Biochemist: The target is the sporulation protein YabP from Clostridia, and the binder is a nanobody.

Target sequence: MTDKKSENKTIQGASSLSLENRKILSITGVNEVINFDEEKISLKTDLGPLLIKGSELKMNKLDVQNGEVIIGGFISNIDYLNKKNKRKRNINLLSKIFK

Starting nanobody: QVQLQESGGGLVQAGGSLRLSCAASGRTISTYAVGWYRQAPGKEREFVATINAQGGAVYADSVKGRFTISRDNAKNTVYLQMNSLKPEDTAVYYCAAVDTGGRRPYVISAREFDYWGQGTQVTVSS

How does the starting design sit?

Structural biologist: All structures here are modeled, so every effect on binding is a prediction, not a measurement. Numbering runs sequentially along each chain, without an antibody scheme.

The nanobody's CDR3 loop lies along a target strand, with Tyr106, Ile108 and Ser109 making backbone hydrogen bonds to the stretch containing the target's Val33, Ile34 and Phe36. At either end, the binder's Arg104 and Arg111 form salt bridges with the target's Glu38 and Glu32, respectively. Val58 in CDR2 also meets target Phe36, while framework residues Phe47 and Asp61 engage another target strand around Leu62. Each mutant is compared with the template, meaning the best design so far.

Biochemist: In CDR3, Glu112 rests against the target's Ile34. What does E112L do?

Structural biologist: It is predicted to be harmless, but with no gain the template stays. Leucine keeps that contact and reaches target Lys96, while the binder's Thr100 and Val107 pick up target Ile97. The added contacts bring no evident benefit.

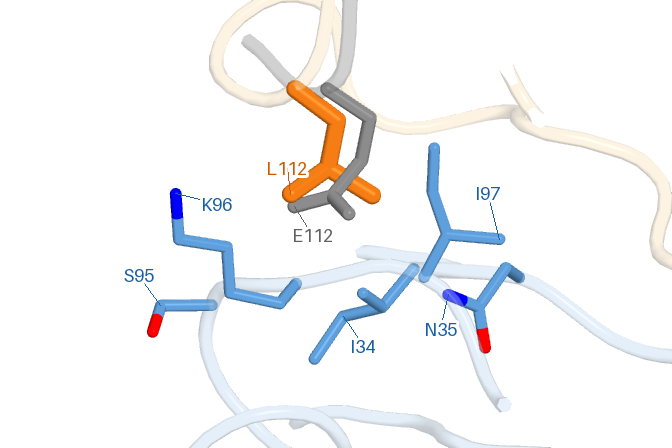
E112L is shown with the old side chain in gray, the new one in orange, and target residues including Ile34, Asn35 and Lys96 in blue. Dashes in these pictures mark polar contacts in a single prediction; only those that persist from model to model count as bonds in the text.

Biochemist: Ile108 sits against the target's Val33, Ile34 and Phe36. What about I108M?

Structural biologist: That is predicted to diminish binding. Methionine keeps the backbone bond but trades packing against Ile34 for target Leu62, and the binder's Arg111 loses its salt bridge. A longer, more flexible side chain may fit this hydrophobic patch less neatly.

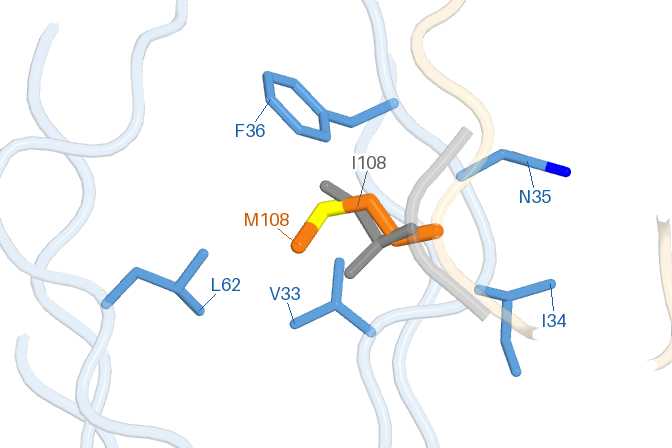
I108M is shown among target Val33, Ile34, Phe36 and Leu62.

Biochemist: Tyr106 lies against target Phe36 and bonds to its backbone. How does Y106V fare?

Structural biologist: The predicted effect is strongly negative. This mutant cannot be placed reliably on the target, so its contacts are unknown. Valine may be too small to replace the aromatic ring.

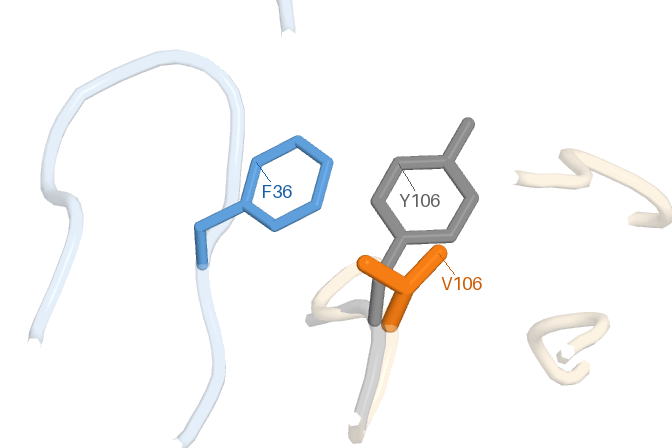
Y106V is overlaid on the template's pose beside target Phe36.

Biochemist: Ser109 hydrogen-bonds to target Glu32 and nestles against it and Ile34. What happens with S109V?

Structural biologist: It is predicted to be harmful. Valine preserves the packing and backbone bonds, but has no hydroxyl to offer Glu32, which probably accounts for the loss.

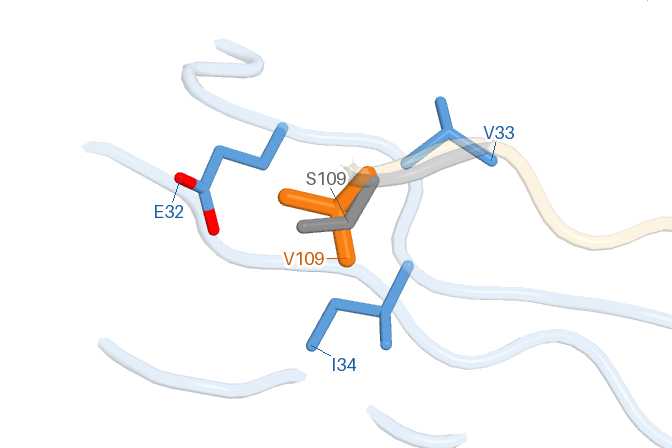
S109V is shown near target Glu32, Val33 and Ile34, with the old binder overlaid on the new pose.

Biochemist: Pro105 in CDR3 only grazes the target's Phe36 and Asp37. And P105T?

Structural biologist: This substitution is predicted to boost binding, and the mutant becomes the template. Threonine settles against target Asn35, so its small polar side chain seems to engage a part of the strand that proline leaves unused.

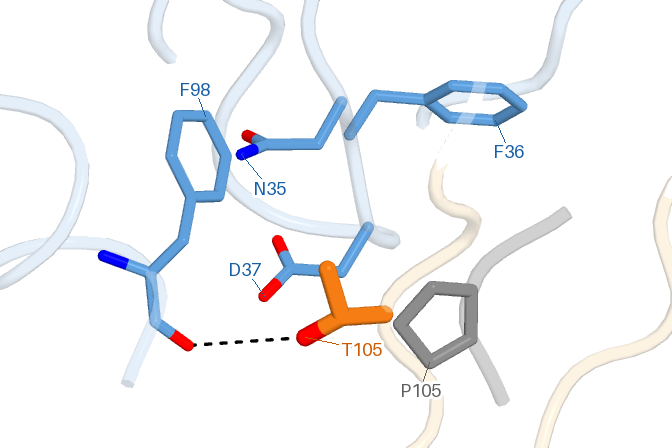
P105T is shown with target Asn35, Phe36 and Asp37.

Biochemist: Arg104 forms the salt bridge with target Glu38. What does R104G do?

Structural biologist: The predicted effect is neutral, and the template is unchanged. Glycine merely brushes target Phe36 and Asp37, and the binder's Arg103 loses a hydrogen bond to the backbone of target Phe98. The salt bridge appears dispensable.

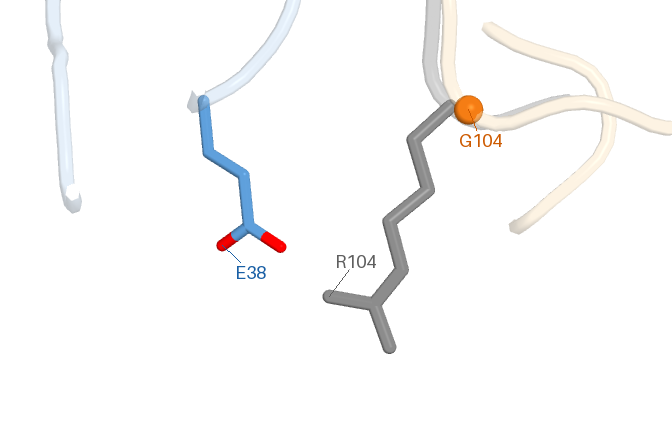
R104G is shown opposite target Glu38.

Biochemist: And R104N, replacing that same partner of Glu38?

Structural biologist: It is predicted to diminish binding sharply, and no dependable bound arrangement emerges. Losing the salt bridge cannot be the whole reason, since glycine loses it too. Asparagine might favor a different loop shape, but the contacts cannot tell us.

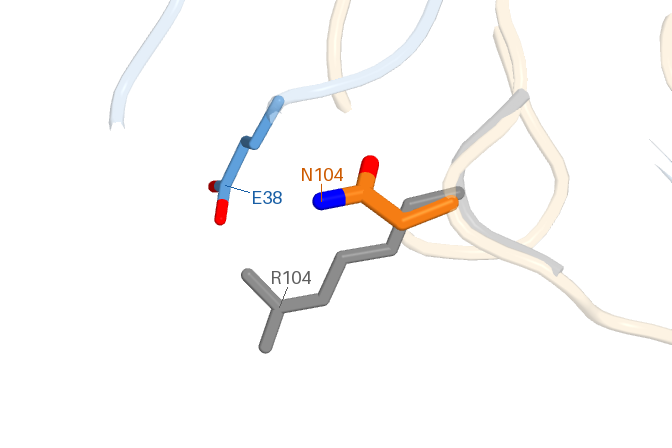
R104N is overlaid on the template's pose near target Glu38.

Biochemist: In this template, Ile108 touches target Val33 and Phe36 and bonds to the Ile34 backbone. What about I108V?

Structural biologist: The predicted effect is positive, so Val108 joins Thr105 in the template. Valine retains those contacts, although the binder's Arg103 loses its bond to target Phe98. The contacts don't explain the gain; perhaps a shorter branched side chain seats more comfortably.

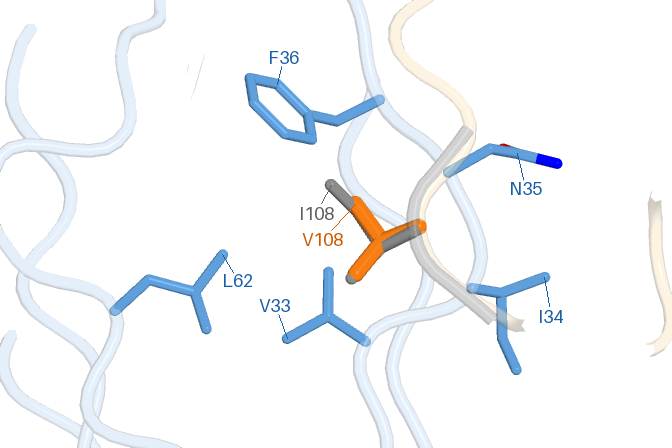
I108V is shown among target Val33, Ile34, Phe36 and Leu62.

Biochemist: Glu112 touches target Ile34, while its CDR3 neighbor Phe113 has no lasting contact with the target. How do E112L and F113R fare together?

Structural biologist: The pair is predicted to be helpful, and both are carried forward. Leu112 lies against target Ile34 and Asn35, the binder's Val108 now reaches target Leu62, and Arg113 finds no consistent partner. Leucine plausibly suits the nonpolar Ile34, but E112L alone makes no predicted difference in the starting design, so neither substitution can take sole credit.

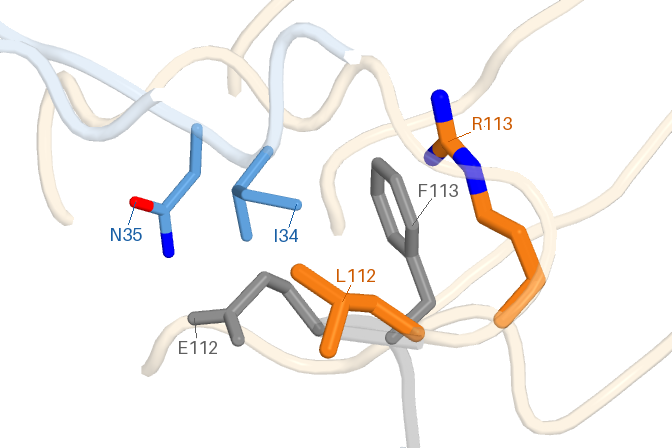
E112L and F113R are shown with target Ile34 and Asn35.

Biochemist: Thr105 leans on target Asn35. What does T105A do?

Structural biologist: Alanine is predicted to diminish binding. It gives up Asn35 and only skims the target's Phe36, Asp37 and Ile97. Proline also misses Asn35, which supports the idea that this contact matters.

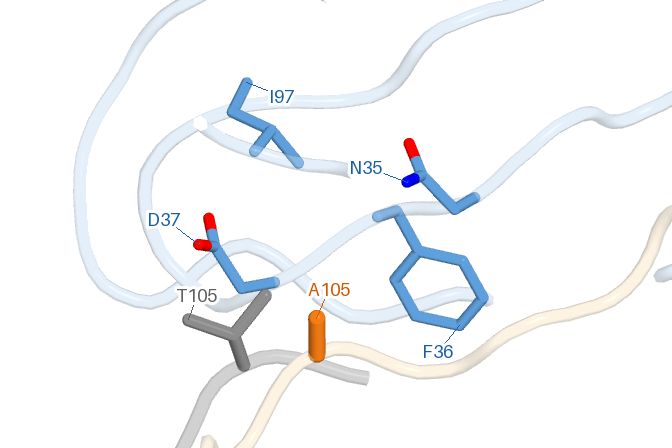
T105A is shown with target Asn35, Phe36, Asp37 and Ile97.

Biochemist: Tyr59 in CDR2 scarcely reaches target Leu62, and Leu112 meets target Ile34 and Asn35. What about Y59F with L112W?

Structural biologist: Together, their predicted effect is negative. Both new residues keep the old contacts, and the binder's Thr105 adds one with target Phe98. Tryptophan may be too bulky or the tyrosine hydroxyl may matter, but the contacts settle nothing.

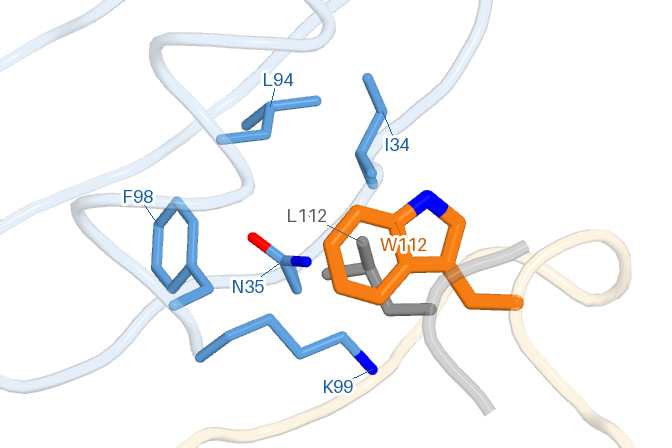
L112W is shown near target Ile34, Asn35 and Phe98.

Biochemist: Arg111 pairs with target Glu32 but also lies near the positively charged Lys44, while Leu112 covers target Ile34 and Asn35. How about R111S with L112G?

Structural biologist: This mutant is predicted to be harmful to binding. Ser111 hardly reaches Glu32, Gly112 has no persistent contact, and Ser109 loses its hydrogen bond to Glu32. Trimming both side chains probably loosens this end of the loop, though their shares cannot be separated.

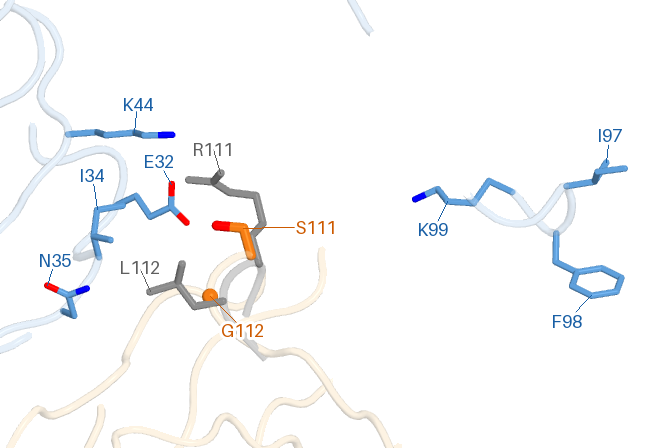
R111S and L112G are shown with target Glu32, Ile34, Asn35 and Lys44.

Biochemist: What if only that arginine near Glu32 and Lys44 changes, as in R111I?

Structural biologist: That is predicted to be harmless, and the template stands. Isoleucine makes no sustained contact with the target. Losing the attraction to Glu32 may be offset by relieving the repulsion from Lys44.

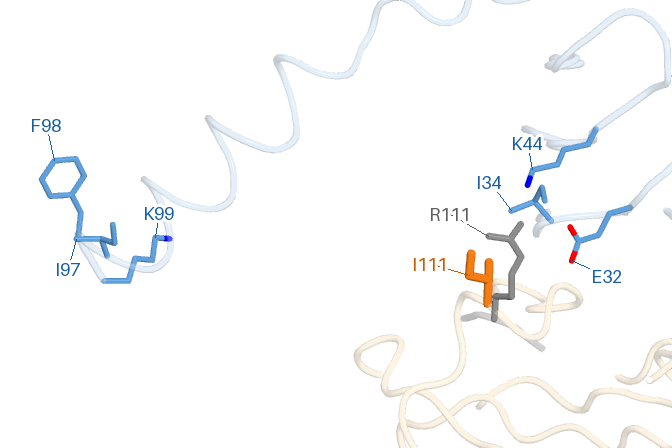
R111I is shown with target Glu32, Ile34 and Lys44.

Biochemist: Val58 touches target Phe36, and Arg104 pairs with target Glu38. What do V58I and R104Q do together?

Structural biologist: They are predicted to diminish binding. Ile58 still meets Phe36, while Gln104 loses the salt bridge and makes only glancing contact with target Phe36, Asp37 and Glu38. Either the extra bulk in CDR2 or the change in CDR3 could be responsible.

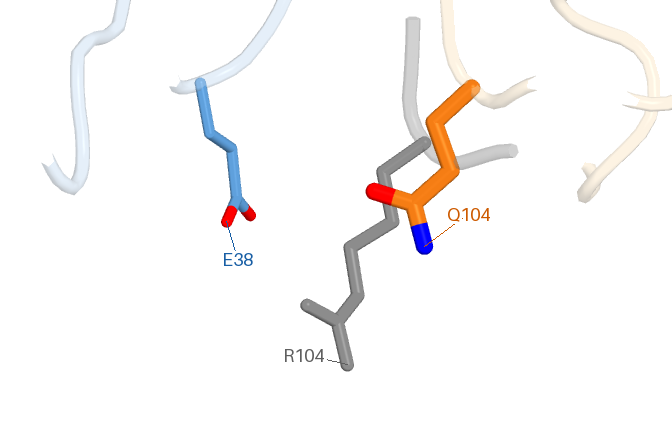
R104Q is shown opposite target Glu38.

Biochemist: Back to Tyr106, with its packing and backbone bond to target Phe36. What about Y106A?

Structural biologist: It is predicted to be very harmful. Alanine keeps the backbone bond and still touches Phe36, but offers far less surface. Taken with the valine mutant, this suggests that the large aromatic side chain itself matters.

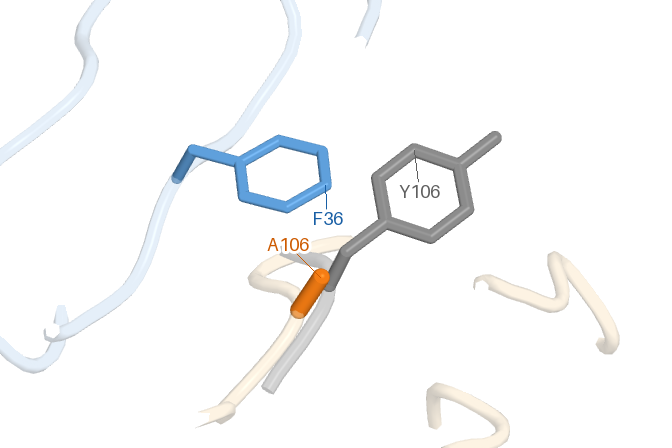
Y106A is shown beside target Phe36.

Biochemist: Ser109 bonds to target Glu32 and touches Ile34, while Leu112 lies against target Ile34 and Asn35. How does S109F with L112Q fare?

Structural biologist: The predicted effect is negative, and large. Phe109 keeps the packing and backbone bonds but loses the hydrogen bond to Glu32, and Gln112 has no stable contact. The binder's Arg111 also loses its salt bridge, and framework Asp61 and Lys64 let go of target Lys61 and Asn60, respectively, hinting at a wider disturbance.

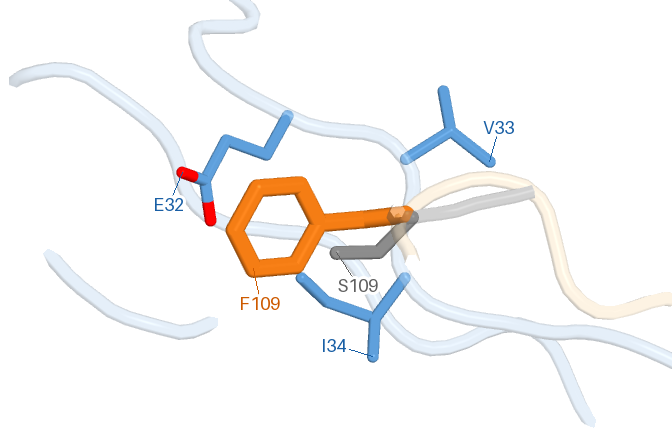
S109F in the double mutant is shown with target Glu32, Val33 and Ile34.

Biochemist: And S109F alone, at that same spot against Glu32 and Ile34?

Structural biologist: By itself it is predicted to diminish binding greatly. The backbone bonds persist and phenylalanine touches Glu32, but the hydrogen bond to that residue and the packing against Ile34 are gone. Arg111 is no longer close to target Lys44, with no apparent rescue. The position seems to need both a hydroxyl and a small size.

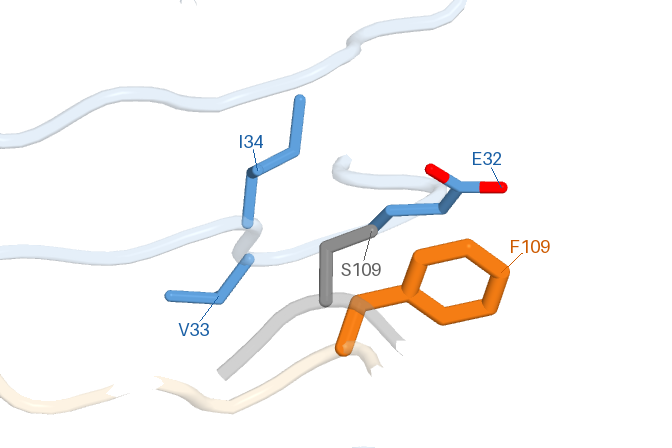
S109F is shown with target Glu32, Val33 and Ile34.

Biochemist: Arg111 still bridges to target Glu32 near Lys44. What does R111F do?

Structural biologist: Binding is predicted to stay about the same, so the template keeps arginine. Phenylalanine only brushes Glu32. As with isoleucine, removing an attraction and a repulsion together may roughly cancel out.

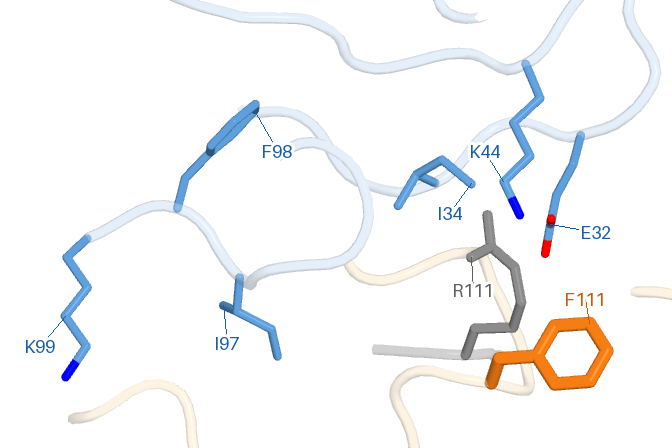
R111F is shown with target Glu32, Ile34 and Lys44.

Biochemist: Val108 fits against the target's Val33, Phe36 and Leu62. What about V108A?

Structural biologist: That substitution is predicted to be severely harmful. Alanine retains Val33 and the backbone bond to target Ile34, but loses Phe36 and Leu62. It is probably too short to fill the space between them.

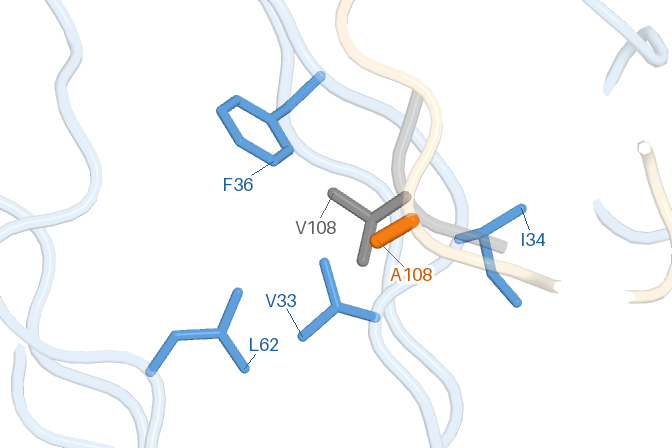
V108A is shown among target Val33, Ile34, Phe36 and Leu62.

Biochemist: Which design comes out best overall?

Structural biologist: The template carrying P105T, I108V, E112L and F113R. It is predicted to bind far better than the starting design, and its interface is modeled with confidence.

Final nanobody: QVQLQESGGGLVQAGGSLRLSCAASGRTISTYAVGWYRQAPGKEREFVATINAQGGAVYADSVKGRFTISRDNAKNTVYLQMNSLKPEDTAVYYCAAVDTGGRRTYVVSARLRDYWGQGTQVTVSS

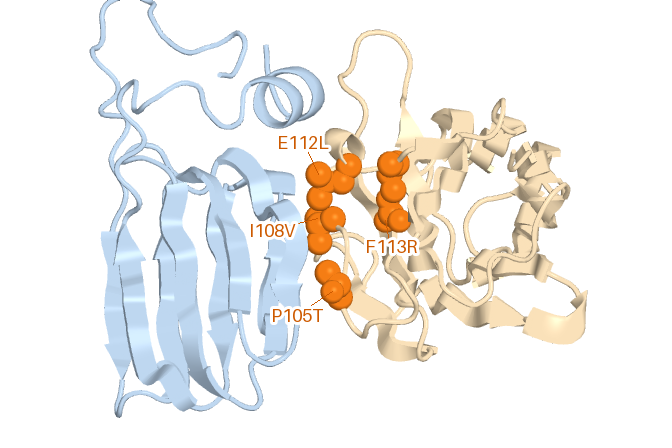
The whole final complex is shown with the target in pale blue, the binder in pale orange, and side chains that differ from the start as orange spheres.

Biochemist: So what does this target want from a binder?

Structural biologist: The predictions favor a CDR3 that pairs its backbone with the target strand from Val33 to Phe36 and adds closely fitted side chains. Binder positions 106, 108 and 109 appear to carry the interface. Position 106 favors a large aromatic, tyrosine, against target Phe36. Position 108 favors a compact branched hydrophobe among target Val33, Phe36 and Leu62, with valine ahead of isoleucine. Position 109 favors serine, small and able to hydrogen-bond to target Glu32.

Around that core, the predictions favor Thr105 against target Asn35, and Leu112 against target Ile34 when accompanied by Arg113. The binder's Phe47, Val58, Asp61 and Lys64 supply further modeled contacts, though none is varied alone. The flanking salt bridges seem to matter less: position 111 accepts isoleucine or phenylalanine, and 104 accepts glycine.

The choices predicted to cost the most are small side chains at 106, alanine at 108, phenylalanine at 109 and asparagine at 104. Methionine at 108, valine at 109 and alanine at 105 are also worth avoiding. Intact backbone pairing is not expected to make up for a poorly fitting side chain.